Mutating a minibinder against a head-tail adaptor protein

The target is the head-tail adaptor protein from Nitrobacteraceae.

Target sequence: MIDPGRLNTRLTLETPVESGDGQGGVVRSFAPQNVVWAQLAPRAAREGVTADADGAVLRITITLRGGVALTRAHRLVDGARIYRIIAWRERDHGALIEIDAELHQSPSS

Starting binder sequence: SNYNMGVKPDIKALKNDLDTTLKDGEYKMALDMMYMTVKIFPKASKELKEVLKEALEEFLKHAKPTPEDLKKIKEVEKVINQ

Here is the predicted structure of the unmutated complex.
């Protein structure tokens, strides 16, 4: 069981949607699906510094309670912060999902 | 018209999250989840309303709501009672 005080960050789980663009094509965007509380931690380094951190992308570990069905097409968002899902695994016999994510500030997929 | 309208929450995951959050005594966290959920889904399905109603009842048994909490509670109740 995770210490519940450590799930201190509210994120929105978003799912991809397609809509018409008025010209016979489609626009891919995201719609909110679930609100979750999460723990965010730097991946691989305490301060989030990696060899590619100078290149603009921070790696972060996001831990959620289990039971939500994730896909690589989902994303997690906190206002302007967009967490792209790289990989995930179940922990604690499925009570938790631990996600490897990248932090982006762009609203695009 | 939109191609993939009608996104719905994962209600099973939401129920599990709310139940566990309330059991852990994180009442403000649970209320915030309910409040943000009704903002996203103001025309909640019957199943979503049932999950929210159950969670709100459990919240009210234990929590000491502030005036700000009362505003959130009213918004959640508005959706539950549609």
């Amino acid at each position: 069981m995770i210490d519940p005080g450590r799930l201190n960050t509210r994120l929105t789980l978003e799912t991809p949607v397609e809509s018409g663009d008025g010209q016979g094509g489609v626009v891919r965007s995201f719609a909110p699906q679930n609100v979750v509380w999460a723990q965010l931690a730097p991946r691989a380094a305490r301060e989030g510094v990696t060899a590619d951190a100078d290149g603009a992308v921070l790696r972060i570990t996001i831990t959620l309670r289990g039971g939500v069905a994730l896909t690589r097409a989902h994303r997690l968002v906190d206002g302007a912060r967009i967490y792209r899902i790289i990989a995930w695994r179940e922990r604690d016999h499925g009570a938790l999902i631990e996600i490897d994510a990248e932090l982006h500030q762009s609203p695009s997929s | 018209s939109n191609y993939n309208m009608g996104v719905k929450p994962d209600i099973k995951a939401l129920k599990n999250d709310l139940d566990t959050t309330l059991k852990d005594g994180e009442y403000k966290m649970a209320l915030d989840m309910m409040y943000m959920t009704v903002k996203i889904f103001p025309k909640a399905s019957k199943e979503l309303k049932e999950v929210l109603k159950e969670a709100l009842e459990e919240f009210l048994k234990h929590a000491k709501p502030t005036p700000e909490d009362l505003k959130k509670i009213k918004e959640v109740e508005k959706v539950i009672n549609q």

All structures and binding outcomes described here come from computation, not from measurement.

Round 1. Binder I40, on helix 2, rests against target P32. What does I40->F do to the starting design, our first reference?

Prediction: Binding weakens sharply, and the variant has no reliable pose. The ring may be hard to accommodate in this version of the binder, though no contacts are available to confirm that.

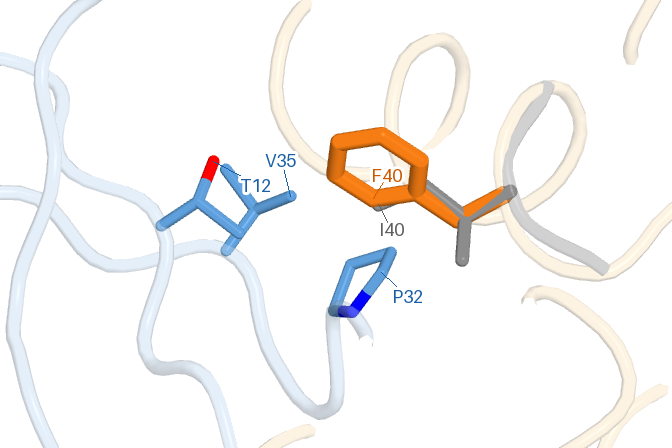
I40->F overlaid on the reference pose, with the old side chain in gray, the new one in orange, and target T12, P32 and V35 in blue. Here and below, any dashes link polar atoms that lie close in one sampled model; the text follows the consensus of the predictions, so the two can differ.

Round 2. In the binder's loops, D10 makes a backbone hydrogen bond to target N34, and F41 lies against target Q33. What follows from D10->L/F41->N?

Prediction: The pair is expected to weaken binding greatly, leaving the binder's placement uncertain. Losing either the acidic group or the aromatic ring could be responsible.

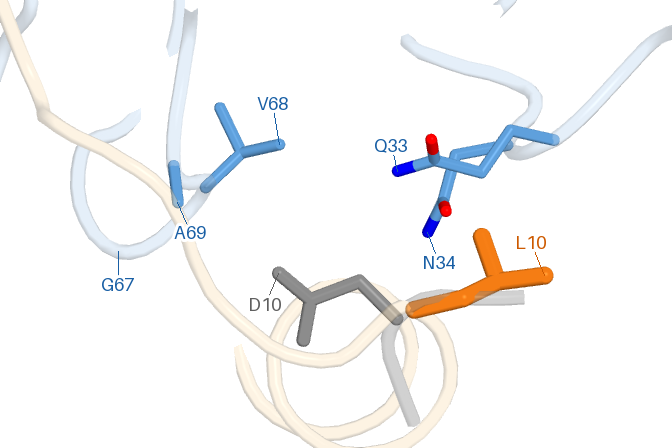
D10->L on the reference pose, near target Q33, N34 and V68.

Round 3. Binder A13, on helix 1, sits against target V68. How does A13->T fare?

Prediction: Binding weakens. The threonine still meets V68, but binder N16 loses its hydrogen bond to the backbone of target G66. A branched side chain may nudge the helix enough to break that bond.

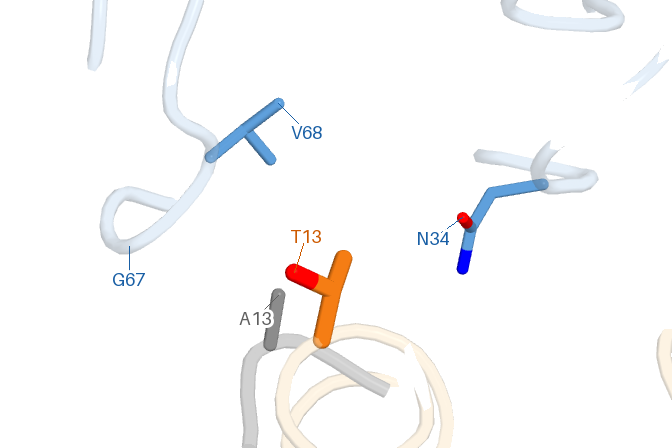
A13->T beside target N34, G67 and V68.

Round 4. Binder T20, on helix 1, contacts target R65. Binder D32, on helix 2, touches target W37 and R10, forming a salt bridge with the latter. What happens with T20->G/D32->E?

Prediction: Together they strengthen modelled binding, and this design becomes the reference. G20 makes a backbone hydrogen bond to R65, while E32 keeps the aspartate's contacts. Glycine may let the arginine approach the main chain, and the longer glutamate may reach R10 more easily, but neither mutation can be credited alone.

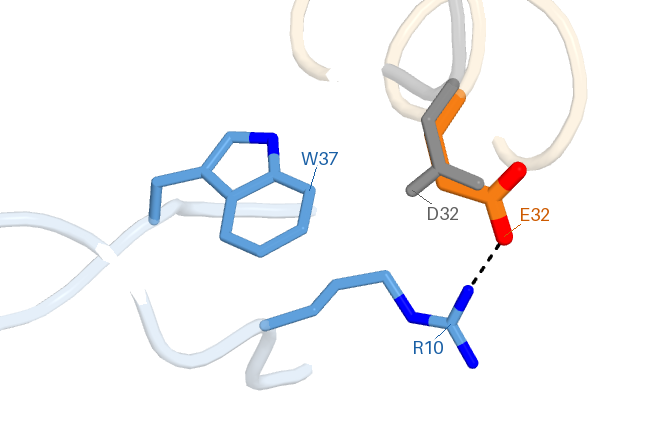
D32->E with target R10 and W37.

Round 5. Binder L14, on helix 1, only grazes target N34. What is the effect of L14->E?

Prediction: The mutation is predicted to weaken binding, even though E14 gains a hydrogen bond to N34. Perhaps that bond does not repay the cost of drawing a charge partly out of water, or leucine supports the binder's fold better.

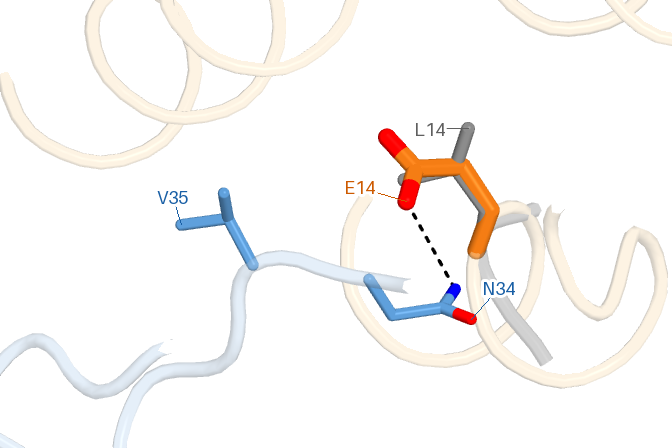
L14->E next to target N34 and V35.

Round 6. Binder T37, on helix 2, has only marginal contact with target V35. Does T37->V change anything?

Prediction: Binding becomes much weaker, with no dependable pose. Valine is close to threonine in shape but lacks its hydroxyl, which might have a structural role. The target contacts do not explain the loss.

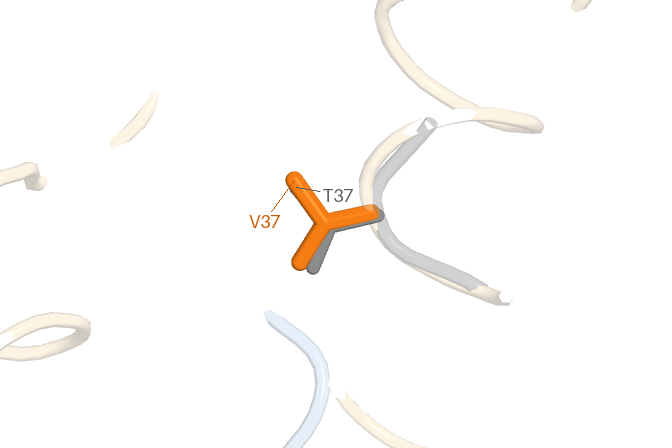
T37->V on the reference pose, with no target residue near enough to draw.

Round 7. Binder I40 still rests on target P32, in a reference that now carries G20 and E32. What does I40->F do here?

Prediction: This time it strengthens binding, and F40 joins the reference. The ring reaches target T12 and V35 as well as P32, plausibly covering more of the strand surface, while binder G20 loses its hydrogen bond to target R65. The contrast with round 1 shows that a mutation's predicted effect can depend on the rest of the sequence.

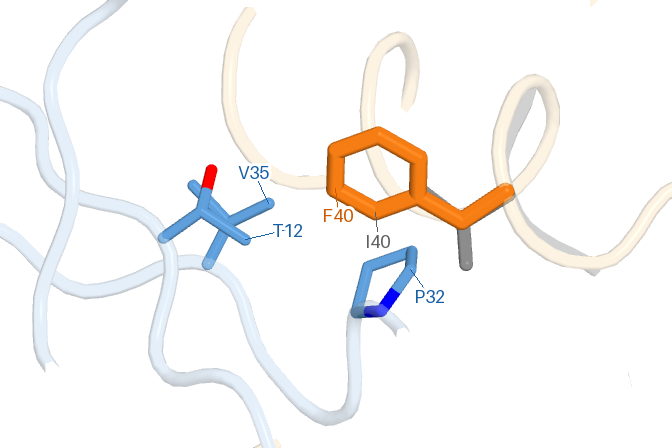
I40->F among target T12, P32 and V35.

Round 8. Binder S1, at the chain's start, has no persistent target contact, and binder A13 now just brushes target N34, G67 and V68. What comes of S1->Q/A13->E?

Prediction: Computed binding weakens severely, and no clear pose emerges. A13->E is the likelier cause, since threonine also fared worse in what may be a tight space, but the mutations are not tested separately.

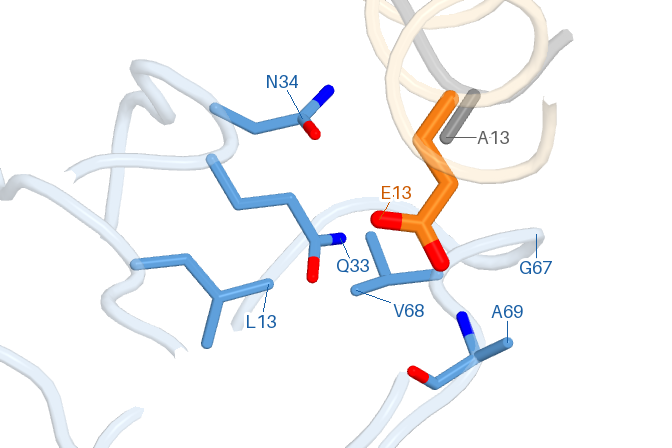
A13->E on the reference pose, near target N34, G67 and V68.

Round 9. Binder K8, in a loop, lightly touches target Q33, as binder L14 does target N34. How does binding respond to K8->R/L14->R?

Prediction: It weakens greatly, and the binder cannot be placed with confidence. Together with round 5, this suggests that position 14 prefers a nonpolar side chain to either charge, although K8->R may contribute.

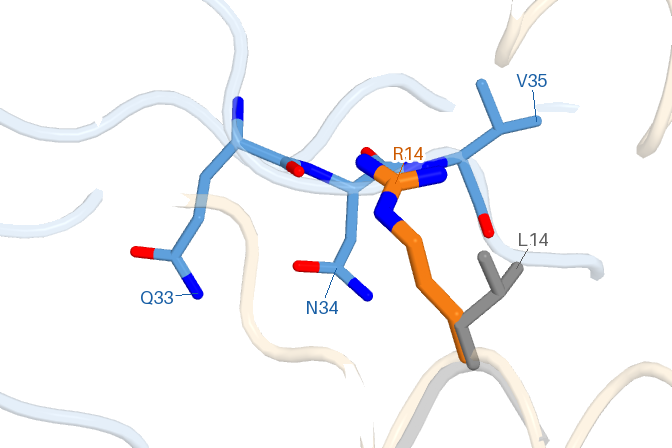
L14->R on the reference pose, beside target Q33, N34 and V35.

Round 10. Binder D10 retains its backbone hydrogen bond to target N34. What does D10->R bring?

Prediction: Much weaker binding is expected, without a settled pose. Even a backbone bond can depend on the side chain, and the short aspartate may help shape this loop. That would also fit round 2, where leucine took its place.

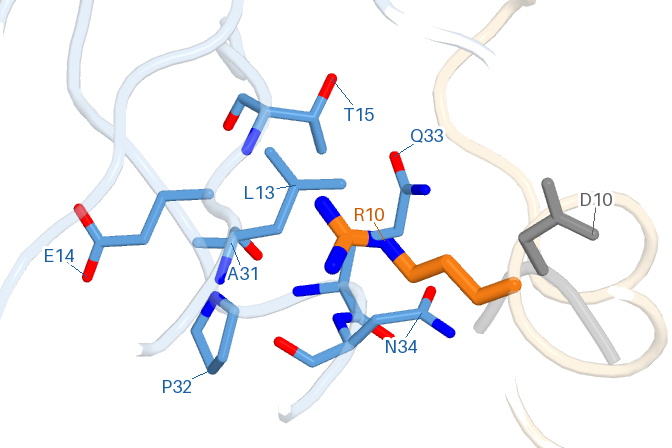
D10->R on the reference pose, with nearby target residues including T15, Q33 and N34.

Round 11. Binder F40 spans target T12, P32 and V35. What happens with F40->L?

Prediction: Modelled binding weakens. Leucine keeps only the P32 contact, and its reduced coverage may account for the loss in this background. The hydrogen bond from binder G20 to target R65 returns but does not make up the difference.

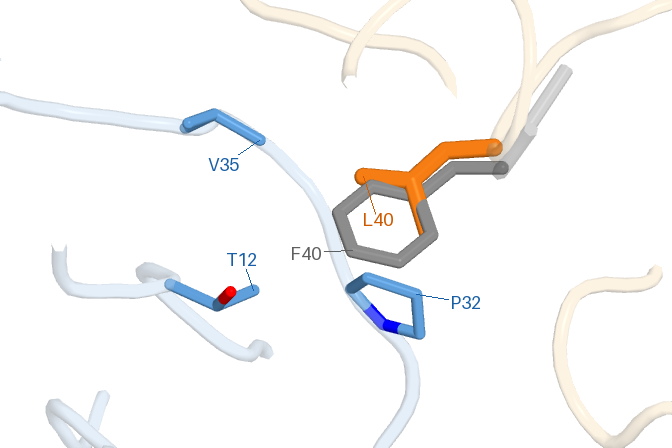
F40->L with target T12, P32 and V35.

Round 12. Binder G20 only skims target R65 in the reference. What is the result of G20->D?

Prediction: The mutation weakens binding markedly and leaves no trustworthy pose. An acid near arginine might seem attractive, but there may be little room for a side chain here.

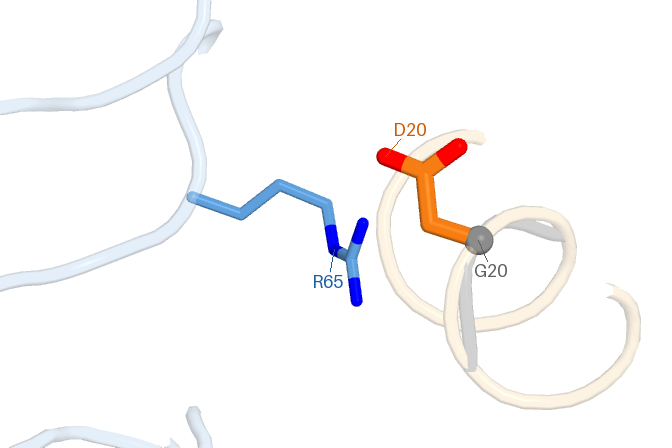
G20->D on the reference pose, next to target R65.

Round 13. Binder D17, on helix 1, now makes only glancing contact with target V35, V36 and R65. How does D17->N compare?

Prediction: It is predicted to strengthen binding, so N17 is carried into the reference. The asparagine settles against R65 and hydrogen-bonds to the backbone of target G66. Its amide can donate a hydrogen bond, as a charged aspartate side chain cannot, which probably suits this target loop.

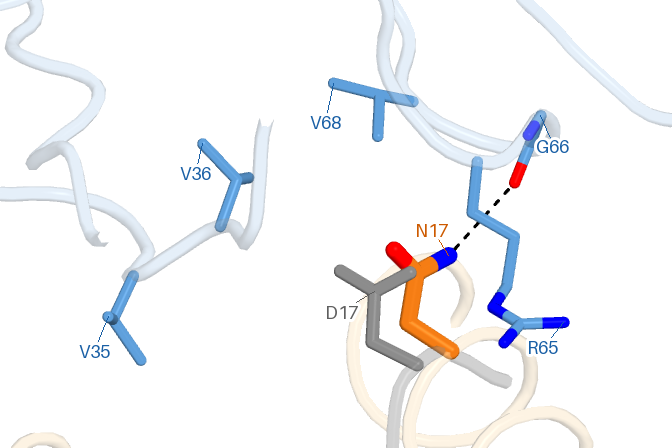
D17->N with target V35, V36, R65, G66 and V68.

Round 14. Binder M33, on helix 2, leans on target W37. What does M33->F do?

Prediction: Binding weakens a great deal, and the pose is no longer reliable. Flexible methionine may mould itself to the tryptophan in a way that a rigid ring cannot.

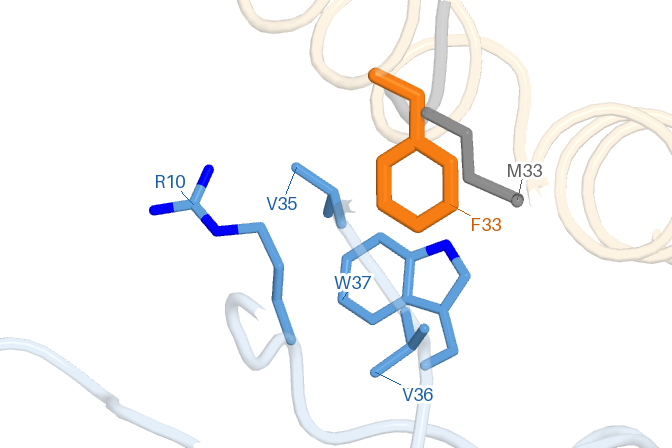
M33->F near target R10, V35, V36 and W37.

Round 15. With N17 in place, binder F40 still covers target T12, P32 and V35. What follows from F40->D?

Prediction: Binding is essentially unchanged, and the reference keeps F40. Aspartate touches only P32, just as leucine did when predicted binding weakened, so the contacts do not explain this result. The reference has changed since then, which may matter.

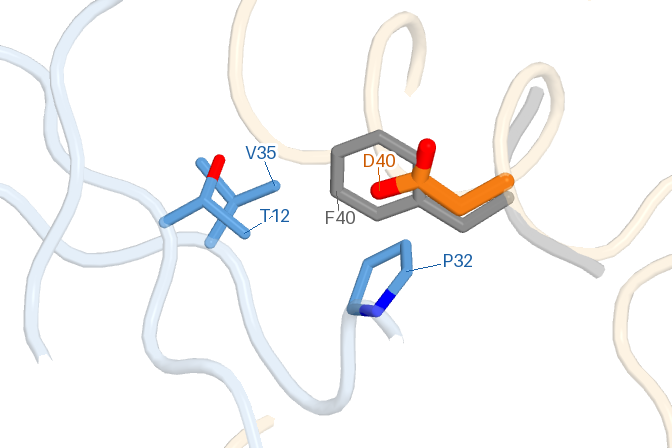
F40->D beside target T12, P32 and V35.

Round 16. Binder G20 remains in faint contact with target R65. How does G20->Q fare?

Prediction: Far weaker binding is computed, with no convincing placement. Because neutral glutamine shares the fate of aspartate, size or backbone freedom seems a better explanation than charge. The starting threonine did allow a pose, so side chains are not wholly excluded.

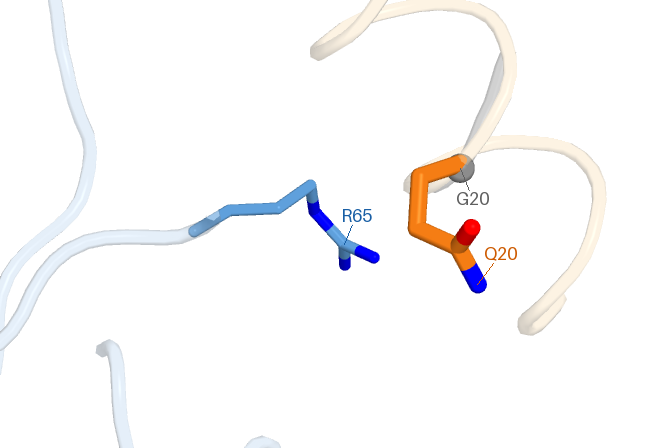
G20->Q on the reference pose, beside target R65.

Round 17. Binder F41, in the loop after helix 2, lies against target Q33. What is the effect of F41->S?

Prediction: Binding weakens steeply, and the model offers no firm pose. Small, polar serine probably cannot replace the broad surface of the ring, whether against Q33 or within the binder. F41->N may have had the same problem in round 2.

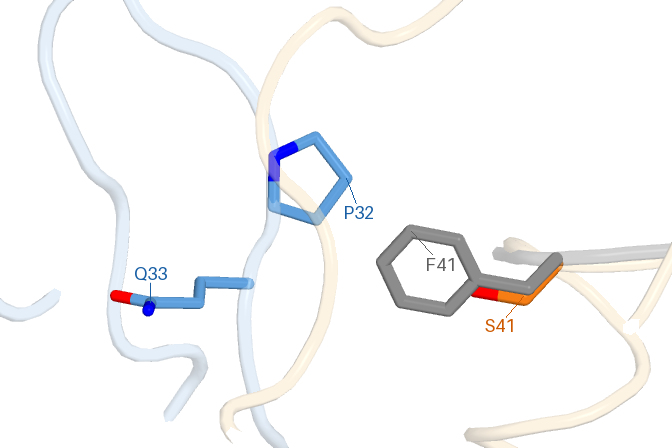
F41->S on the reference pose, near target P32 and Q33.

Round 18. Binder M29, on helix 2, nestles against target W37 and makes a backbone hydrogen bond to it. Binder E32 also touches W37 and forms a salt bridge with target R10. What happens with M29->P/E32->D?

Prediction: The pair greatly weakens modelled binding, and the binder adopts a different pose. Its P29 has no lasting target contact, and its D32 merely grazes target A45. Proline is the likelier cause, since it disrupts helices and lacks a backbone NH, whereas D32 made the salt bridge in the starting design. This round does not separate the two.

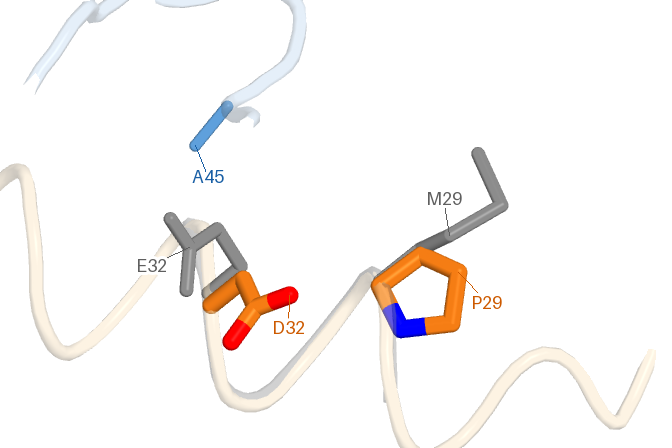
M29->P/E32->D with target A45, the earlier binder overlaid on the variant's pose.

The best design overall is the reference from round 13, which carries D17->N/T20->G/D32->E/I40->F. It is predicted to bind far more strongly than the starting design, and its interface is modelled with confidence.

Final binder sequence: SNYNMGVKPDIKALKNNLDGTLKDGEYKMALEMMYMTVKFFPKASKELKEVLKEALEEFLKHAKPTPEDLKKIKEVEKVINQ

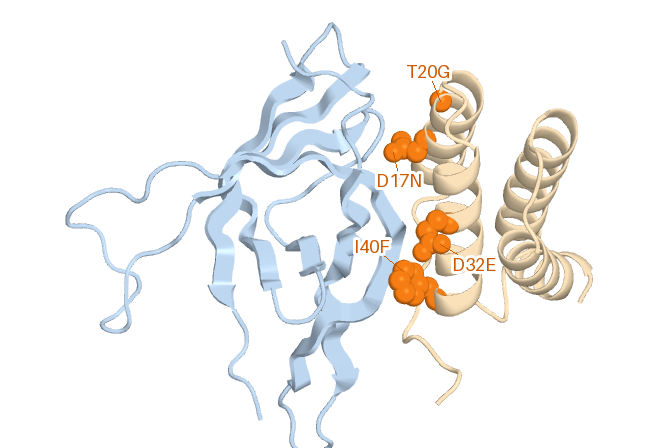
The whole final complex, with the target in pale blue, the binder in pale orange, and side chains that differ from the start as orange spheres.

What does this target want from a binder? Around target R65, G66 and V68, the predictions favor a helix with small residues and well-placed polar groups. Binder N16 and N17 hydrogen-bond to the G66 backbone, binder D24 forms a salt bridge with R65, and alanine at binder position 13 and glycine at 20 seem to leave room for a close approach. In the preceding binder loop, D10 bonds to target N34, and V7 rests on target T15, V17 and A31.

Along the target's strands, the predictions favor mostly nonpolar side chains with an acid beside them. Binder M29 and M33 lie against target W37, binder M36 against target R10 and V35, and binder F41 against target Q33, while binder E32 pairs with target R10. Binder F40 covers target T12, P32 and V35, but its benefit depends on the background, and aspartate does about as well in the final one. Binder V7, N16, D24 and M36 are never mutated, so their roles rest on modelled contacts alone.

The predictions argue against enlarging binder positions 13 and 20, placing a charge at 14, or replacing D10 with arginine, M33 with phenylalanine, T37 with valine or F41 with a small polar residue. Proline at binder position 29 is probably also best avoided.